Interviewer: How does an antibody grip a surface where small hydrophobic patches lie among acids, bases and amides? Burying the greasy parts risks stripping water from polar groups that then need new partners. That is the problem at this site on the acetolactate synthase small subunit from Vulcanisaeta.

The target sequence is: MSYSNFSIEFTIINDVNPLDAVVRAMNVLRRGKVTIRHITVDMSDSAIRVSVKASGEEDEVRWICNKLDKLYDIVNVKYMPEEVQPNKVVIRNG

The starting antibody Fv is: VH: EVQLVQSGAEVKKPGSSVKVSCKASGGTFRIYRFSWVRQAPGQGLEWMGVILPLDGEANYAQKFQGRVTITADESTSTAYMELSSLRSEDTAVYYCARKLKRLVISGLEYWGQGTLVTVSS VL: NFMLTQPHSVSESPGKTVTISCTRSSGSFGDSYAQWYQQRPGSAPTTVIYENNKRPSGVPDRFSGSIDSSSNSASLTISGLKTEDEADYYCQSSEFFSPNLVFGGGTKLTVL

A model of the two together, with the target as the first chain:
Amino acid sequence: MSYSNFSIEFTIINDVNPLDAVVRAMNVLRRGKVTIRHITVDMSDSAIRVSVKASGEEDEVRWICNKLDKLYDIVNVKYMPEEVQPNKVVIRNG
Amino acid sequence: EVQLVQSGAEVKKPGSSVKVSCKASGGTFRIYRFSWVRQAPGQGLEWMGVILPLDGEANYAQKFQGRVTITADESTSTAYMELSSLRSEDTAVYYCARKLKRLVISGLEYWGQGTLVTVSS
Amino acid sequence: NFMLTQPHSVSESPGKTVTISCTRSSGSFGDSYAQWYQQRPGSAPTTVIYENNKRPSGVPDRFSGSIDSSSNSASLTISGLKTEDEADYYCQSSEFFSPNLVFGGGTKLTVL
């Protein structure tokens, strides 16, 4: 069983059609067989920073990263497992 | 056409530092990774570290962690490698090299001519 | 954290074929690709194979690369050996999606 939570990060550079580049990257995520929990896209400068939190099999996350890495717009792709957060004990007893 | 031109040979005393430059031309500088690789006399290639100029992100080989600093200057398209606390075994030819493609997992395509650093008393 | 192991030297006669091996201690070449560099005496290295089996422009087709998953090894094969092929050859790889490079120890090719 290799279903886990992962963080995926990558940078997009496309000075001509930046939104088209974002759409191409989002299509890779859509085609991946993972559950997307959170996406941030920071377009505040020419280096578009994307952060993704996803749940699924590590092989599917690796497939996504490999496909992203092949896009000419993508400069840097990395992923890491998220740390398991401790379960919080419910303190309130009614 | 991409060219990597390095600074000239240096002779250094033990305990000092050296900073080697690597000027890139003929390509887009900020989006490619530049590695530094050294070769002691009669020895093999030894990877020292890498930088992505776009965000200044550098990674270092464990052996050199704490002694090496790799930087990049976009305005001059120049990468730098600084090695401190030099000793005689740091005598080597130091190469810069650019990744073959923008892909993270690709190898090196363009190599500088090398910079001989001699550490002697 | 892996090592690449190459034979220290190989030799072969002009016109023949030589194969230089590169064995990876952990992980797979399928995810991280093998590169091969040629270094003639007194010169900087040049790339002869990248991404396991691809040749940069200008590299003769008598240079080829391959992967053997069962032995977790990469191979550089040089056919039709010429005296100009006499050089040191290095394999190189990395961890999956890591910018950190690992070099093999190098193989001295002698053409006799």
């Amino acid at each position: 069983m290799s279903y886990s939570n992962f963080s995926i990060e990558f940078t997009i550079i496309n000075d001509v059609n930046p939104l088209d580049a974002v759409v191409r990257a989002m299509n890779v995520l859509r085609r991946g067989k993972v559950t997307i929990r959170h996406i941030t896209v920071d377009m505040s400068d020419s280096a578009i920073r994307v952060s993704v939190k996803a749940s699924g099999e590590e092989d599917e996350v690796r497939w996504i990263c490999n496909k992203l890495d092949k896009l000419y717009d993508i400069v840097n792709v990395k992923y890491m497992p998220e740390e398991v957060q401790p379960n919080k004990v419910v303190i309130r007893n009614g | 056409e991409v060219q990597l031109v390095q600074s000239g040979a240096e002779v250094k005393k033990p305990g000092s530092s050296v900073k080697v430059s690597c000027k890139a031309s003929g390509g887009t500088f900020r989006i490619y990774r530049f590695s530094w690789v050294r070769q002691a006399p009669g020895q093999g290639l030894e990877w020292m570290g890498v930088i992505l100029p776009l965000d200044g992100e550098a990674n270092y080989a464990q052996k050199f962690q704490g002694r090496v600093t790799i930087t990049a200057d976009e305005s001059t398209s120049t990468a730098y490698m600084e090695l401190s606390s030099l000793r005689s075994e740091d005598t080597a030819v130091y190469y810069c090299a650019r990744k073959l493609k923008r892909l993270v997992i690709s190898g090196l395509e363009y190599w500088g001519q090398g910079t001989l650093v001699t550490v002697s008393s | 954290n892996f090592m690449l192991t190459q034979p220290h030297s190989v030799s072969e006669s002009p016109g023949k074929t030589v194969t230089i091996s590169c064995t990876r201690s952990s992980g797979s070449f399928g995810d991280s690709y093998a590169q091969w560099y040629q270094q003639r005496p007194g010169s900087a290295p040049t790339t002869v194979i990248y991404e396991n089996n691809k040749r940069p422009s200008g590299v003769p087709d008598r240079f080829s690369g391959s992967i053997d998953s069962s032995s977790n090894s990469a191979s550089l094969t040089i056919s039709g050996l010429k005296t100009e092929d006499e050089a040191d050859y290095y394999c190189q790889s990395s961890e999956f999606f890591s910018p950190n490079l690992v070099f093999g120890g190098g193989t001295k090719l002698t053409v006799l």

Designer: All structures and outcomes here are computed predictions, with none measured in an experiment. Numbering runs sequentially along each chain, and residues without a chain label are the target's.

At the start, heavy-chain D55 and E57 in CDR-H2 pair with R49 and K78, beside leucines covering I13, V75 and N76. CDR-H3 reaches D69 and the backbone around Y72, while light-chain F96 and F97 in CDR-L3 lie against a target helix.

Interviewer: What happens with heavy-chain D55Q and E57Y together?

Designer: The modelled interaction gets much weaker. Neither neutral replacement can form the salt bridges to R49 and K78, and the mutant has no reliable placement on the target. Lost charge pairing is a likely cause, though the swaps can't be judged separately.

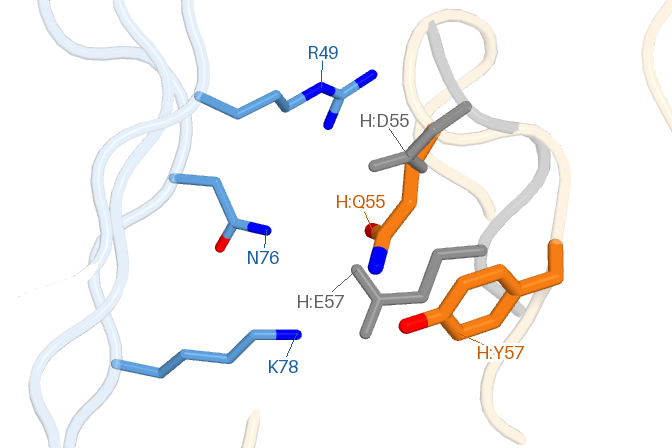
Heavy-chain D55Q and E57Y are overlaid on the earlier pose near R49 and K78, with old side chains gray, new ones orange and target residues blue. In every panel, a dashed line is a polar contact in that particular model; the text counts only contacts that most of the models share.

Interviewer: And heavy-chain L54M, in the same loop?

Designer: It weakens the modelled interaction, so the start remains the incumbent, the best design so far. Leucine rests on I13, whereas methionine leaves the pose uncertain. Both are hydrophobic, which suggests that leucine's branched shape matters.

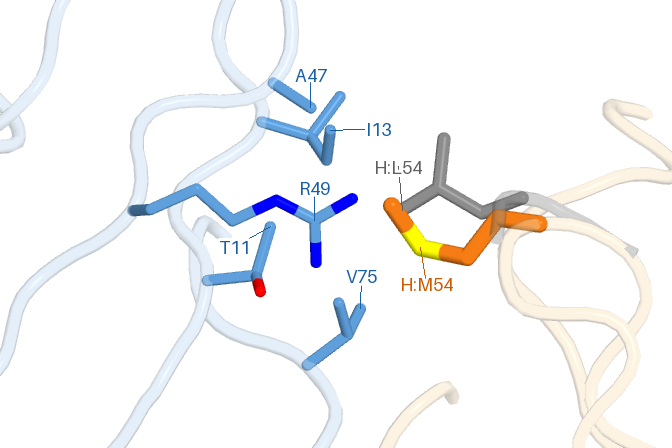
Heavy-chain L54M is shown with target T11, I13 and A47.

Interviewer: What about heavy-chain R33L in CDR-H1 with L103V in CDR-H3?

Designer: The modelled interaction becomes much stronger, and this mutant is the new incumbent. Heavy-chain R33 hydrogen-bonds to N76, which its leucine replacement only grazes, while the valine keeps the contact with D69.

The pose also moves. Heavy-chain L52 and D55 gain contacts with T11, and heavy-chain L54 reaches S46. Heavy-chain I31 leaves V75, and heavy-chain V104 loses its backbone hydrogen bond to D69. Smaller side chains may let CDR-H2 settle better, but neither swap can take the credit alone.

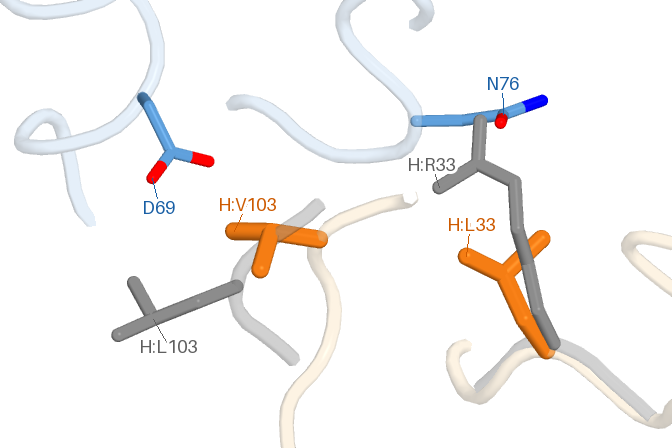
Heavy-chain R33L and L103V appear near N76 and D69, with the old binder overlaid on the new pose.

Interviewer: From there, how does heavy-chain L33N fare?

Designer: The predicted interaction is far weaker, with no dependable pose. Leucine's glancing contact with N76 doesn't explain so large an effect. Perhaps it supports the neighbouring loops in a way that polar asparagine cannot.

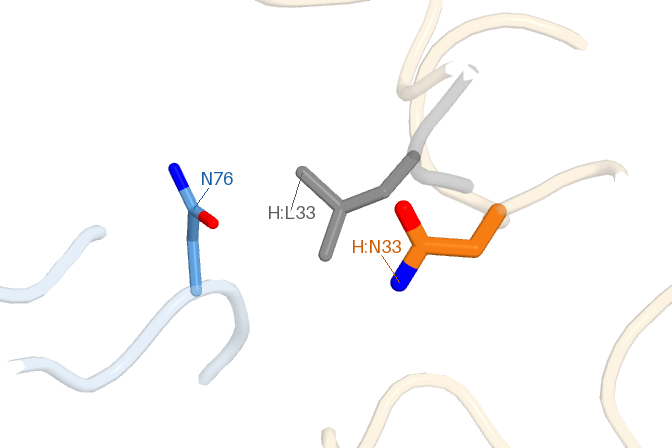
Heavy-chain L33N is shown beside target N76.

Interviewer: Suppose heavy-chain V103L comes with light-chain F96I?

Designer: That greatly weakens the modelled interaction. In the incumbent, the valine touches D69 and the phenylalanine lies against R62 and N66; the mutant can't be placed reliably. Either added bulk in CDR-H3 or the missing ring could be responsible.

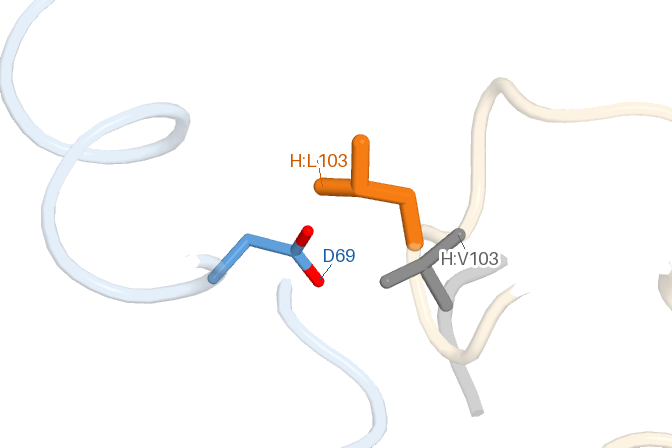
Heavy-chain V103L is shown beside target D69.

Interviewer: What do heavy-chain L33Y and V104M do?

Designer: They make the modelled interaction much weaker. The leucine skims N76 and the valine sits against N76 and V77, but their replacements yield no clear pose. Larger side chains may crowd this stretch of the target.

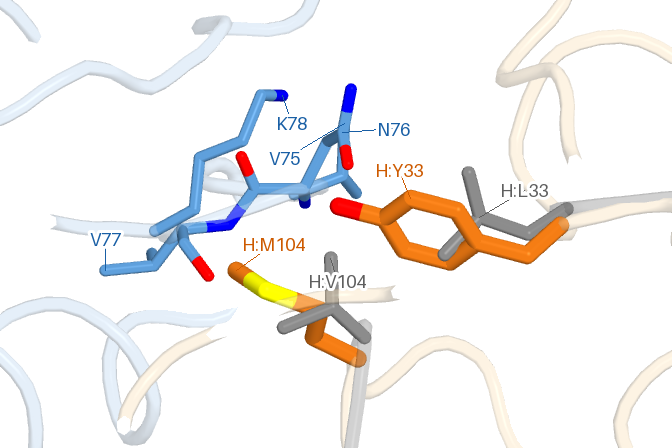
Heavy-chain L33Y and V104M are overlaid on the earlier pose near N76 and V77.

Interviewer: And heavy-chain D55L with G56D?

Designer: The predicted interaction weakens sharply, and the pose is unresolved. In the incumbent, heavy-chain D55 hydrogen-bonds to T11 and pairs with R49, while the glycine bonds backbone to backbone with I91. Moving the acid along by one residue apparently doesn't preserve this, and losing glycine may also strain the turn.

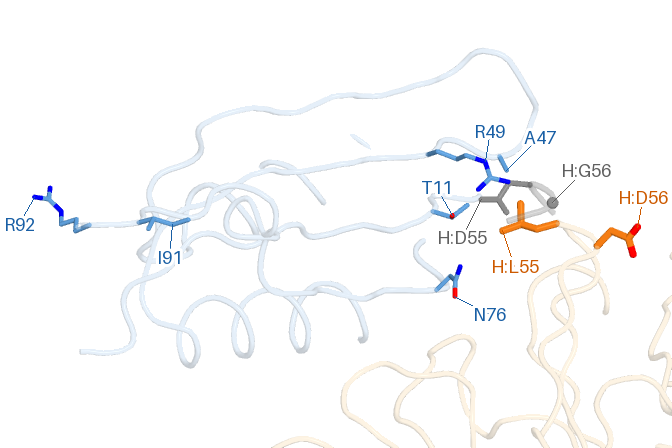
Heavy-chain D55L and G56D appear with target T11, R49 and I91.

Interviewer: How about heavy-chain I31Y and G56Y?

Designer: The result is a much weaker modelled interaction. The CDR-H1 tyrosine touches I13, as isoleucine does. The other merely brushes R92 and G94, in place of glycine's backbone bond to I91, and heavy-chain R102 loses its backbone bond to N76. The rings seem to add little while disturbing backbone pairing.

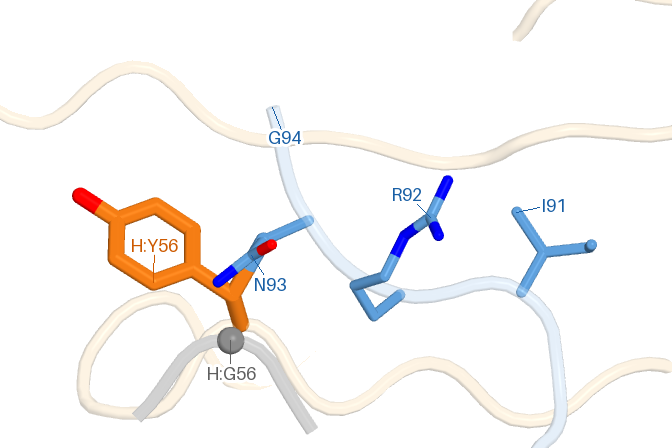
Heavy-chain G56Y is shown with target I91, R92 and G94.

Interviewer: What comes of heavy-chain L54K?

Designer: The modelled interaction gets weaker. Leucine nestles against I13, S46 and A47. Lysine keeps I13 and S46 and adds a salt bridge to D15, but loses A47. The new charge pair probably doesn't repay the poorer hydrophobic fit.

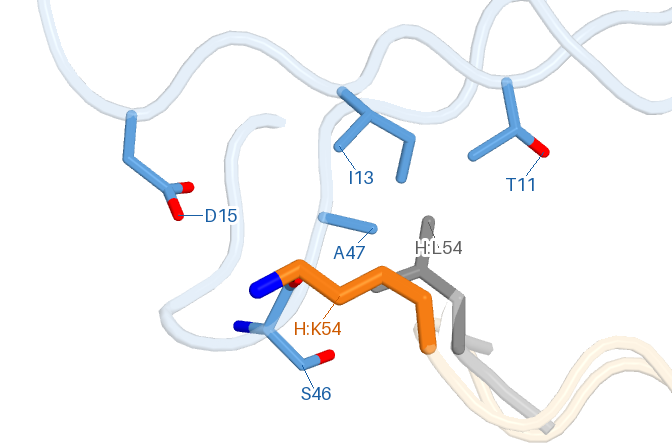
Heavy-chain L54K appears among target I13, D15, S46 and A47.

Interviewer: And heavy-chain A58F with R102L?

Designer: The predicted interaction is far weaker, with no trustworthy pose. The CDR-H2 alanine pairs its backbone with V89. The CDR-H3 arginine lies on V75 and hydrogen-bonds to the backbones of Y72 and N76. Leucine's side chain cannot donate a hydrogen bond, though the bulky phenylalanine may also be at fault.

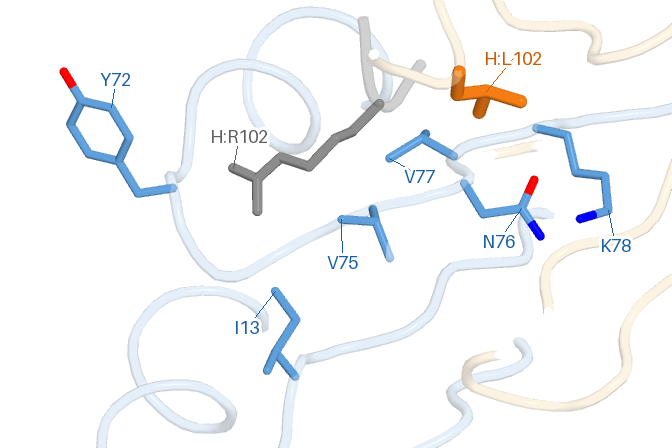
Heavy-chain R102L is overlaid on the earlier pose near Y72, V75 and N76.

Interviewer: What about heavy-chain L52E with V103L?

Designer: Together they weaken the modelled interaction greatly. Heavy-chain L52 covers T11, V75 and N76, and the valine meets D69; the mutant's placement is uncertain. Burying a carboxylate there could be costly, but its effect isn't isolated.

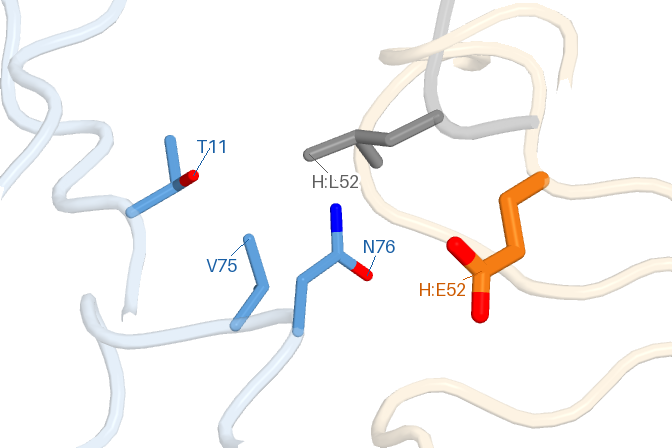
Heavy-chain L52E is shown with target T11, V75 and N76.

Interviewer: How does light-chain F97M do alone?

Designer: It leaves the modelled interaction much weaker. Phenylalanine spans C65, N66, D69, V77 and Y79, and bonds to Y79 through the backbone. Methionine keeps only C65, D69 and V77. The antibody repositions, bringing light-chain F96 onto C65 and Y79 while CDR-H2 loses packing on T11, S46 and R49. The broad ring appears to anchor the pose between helix and strand.

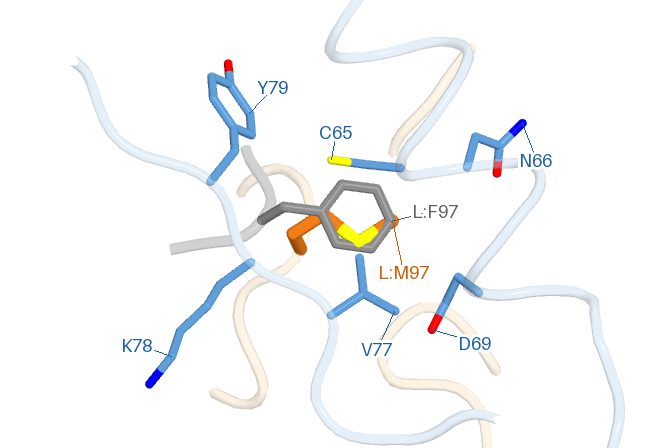
Light-chain F97M appears among target C65, N66, D69, V77 and Y79.

Interviewer: And heavy-chain L54Q?

Designer: The predicted interaction becomes far weaker. Leucine's fit against I13, S46 and A47 gives way to an undetermined pose. Methionine, lysine and glutamine all fall short, so this patch seems to prefer a branched hydrocarbon.

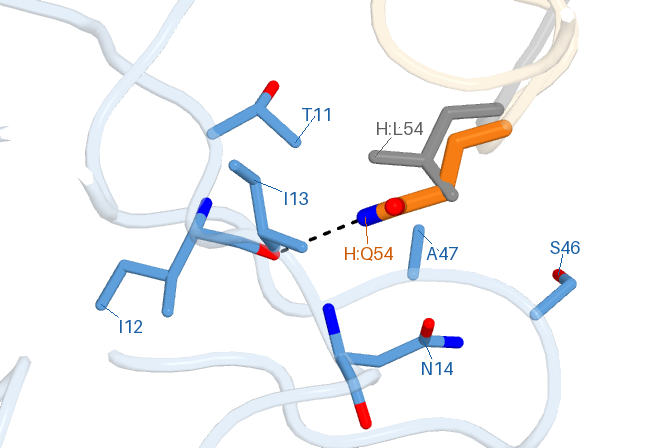
Heavy-chain L54Q is shown with target I13, S46 and A47.

Interviewer: What does heavy-chain V103N do?

Designer: It strengthens the modelled interaction and becomes the incumbent. Valine only rests against D69, whereas asparagine also hydrogen-bonds to it, and heavy-chain V104 gains contact with K78. A hydrogen-bond donor plausibly suits this acidic neighbour better.

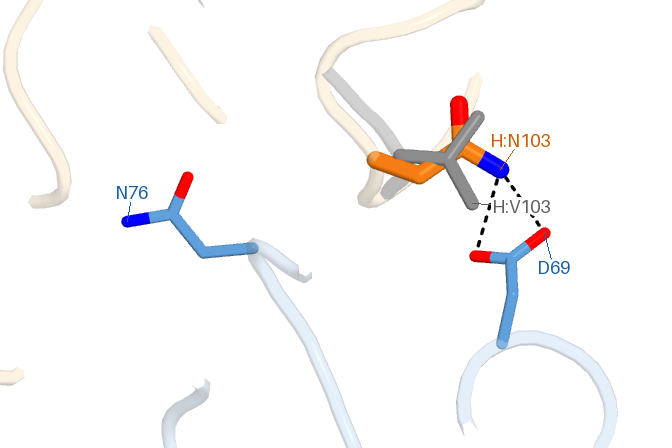
Heavy-chain V103N appears with target D69 and N76.

Interviewer: And heavy-chain L100R with N103S?

Designer: The modelled interaction gets stronger again, and both swaps carry forward. Serine keeps the hydrogen bond to D69 with less bulk. Neither leucine nor arginine at heavy-chain position 100 touches the target consistently. Heavy-chain V104 trades K78 for N76, and heavy-chain G56 and R102 lose their backbone bonds to I91 and N76. These contacts don't explain the gain or show which swap provides it.

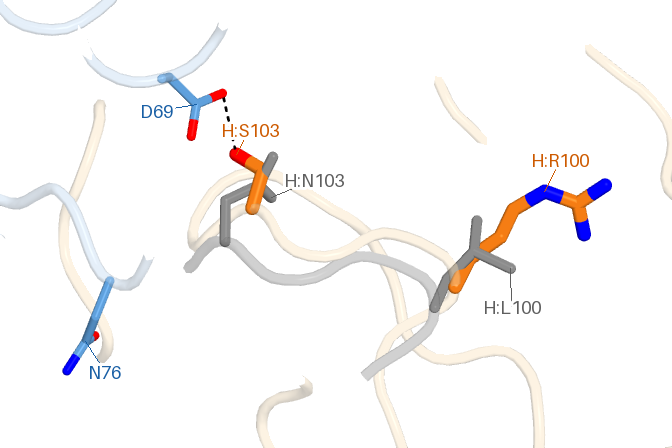
Heavy-chain L100R and N103S are shown with target D69 and N76.

Interviewer: How does heavy-chain D55L fare with light-chain F96I?

Designer: The predicted interaction is weaker than the incumbent's. Leucine still touches R49, but without aspartate's salt bridge or its hydrogen bond to T11. Isoleucine retains the ring's current partners, R62 and Y79. Heavy-chain L54 also leaves S46, and heavy-chain N59 loses a hydrogen bond to K78. The thinner polar network is a plausible cause, though either swap may contribute.

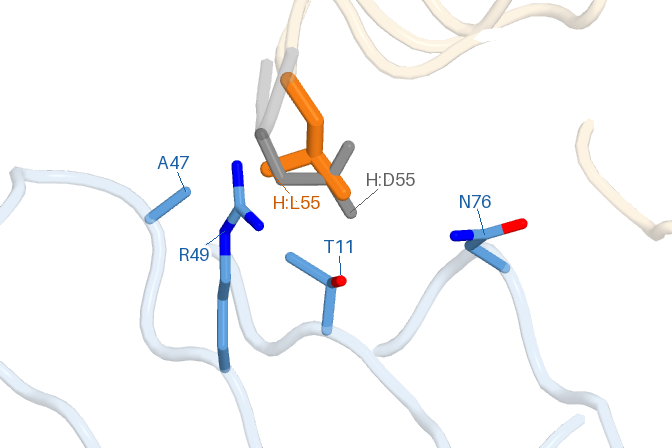
Heavy-chain D55L is shown with target T11 and R49.

Interviewer: And heavy-chain D55L with V104L?

Designer: This also weakens the modelled interaction, so the incumbent stands. Heavy-chain L55 lies against T11 and R49 without the polar bonds, and heavy-chain L104 meets K78 instead of N76. In the altered pose, heavy-chain R102 regains its backbone bond to N76, while heavy-chain L54 loses S46. Every mutant lacking this aspartate does worse, but each carries another swap too.

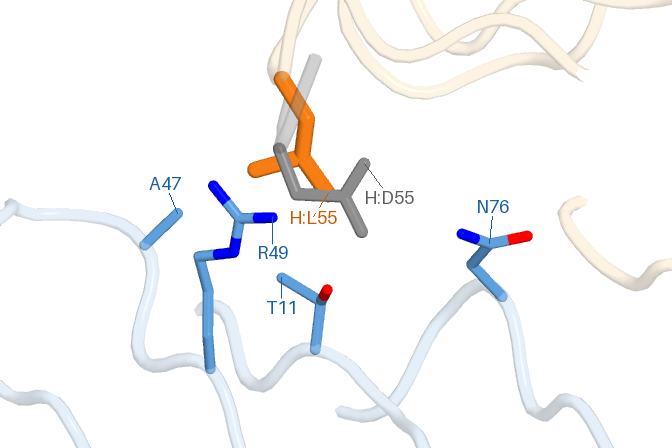
Heavy-chain D55L appears near target T11, A47 and R49.

Interviewer: Which design comes out best overall?

Designer: The one carrying heavy-chain R33L, L100R and L103S relative to the start. Its modelled interaction is much stronger than the start's, and its interface is predicted with confidence.

Its sequence is: VH: EVQLVQSGAEVKKPGSSVKVSCKASGGTFRIYLFSWVRQAPGQGLEWMGVILPLDGEANYAQKFQGRVTITADESTSTAYMELSSLRSEDTAVYYCARKRKRSVISGLEYWGQGTLVTVSS VL: NFMLTQPHSVSESPGKTVTISCTRSSGSFGDSYAQWYQQRPGSAPTTVIYENNKRPSGVPDRFSGSIDSSSNSASLTISGLKTEDEADYYCQSSEFFSPNLVFGGGTKLTVL

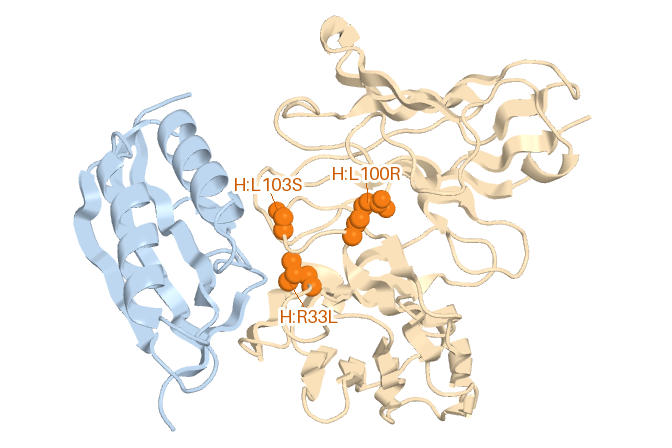
The whole final complex shows the target in pale blue and the binder in pale orange, with side chains that differ from the start as orange spheres.

Interviewer: So what does this target want from a binder?

Designer: The predictions favor well-fitted hydrophobic anchors bordered by polar partners. Single swaps support phenylalanine at light-chain 97, between the helix and Y79, and leucine at heavy-chain 54, against I13. They also favor leucine over asparagine at heavy-chain 33, and a small hydrogen-bond donor at heavy-chain 103, facing D69.

Paired swaps suggest, less firmly, keeping the acids at heavy-chain 55 and 57 opposite R49 and K78, and heavy-chain R102 reaching the backbone of Y72. The same goes for the nonpolar packing of heavy-chain L52, heavy-chain V104 and light-chain F96.

The predictions argue against trading the anchors for flexible side chains, neutralizing the CDR-H2 acids, replacing heavy-chain G56 with something larger, or adding bulk around the target's N76.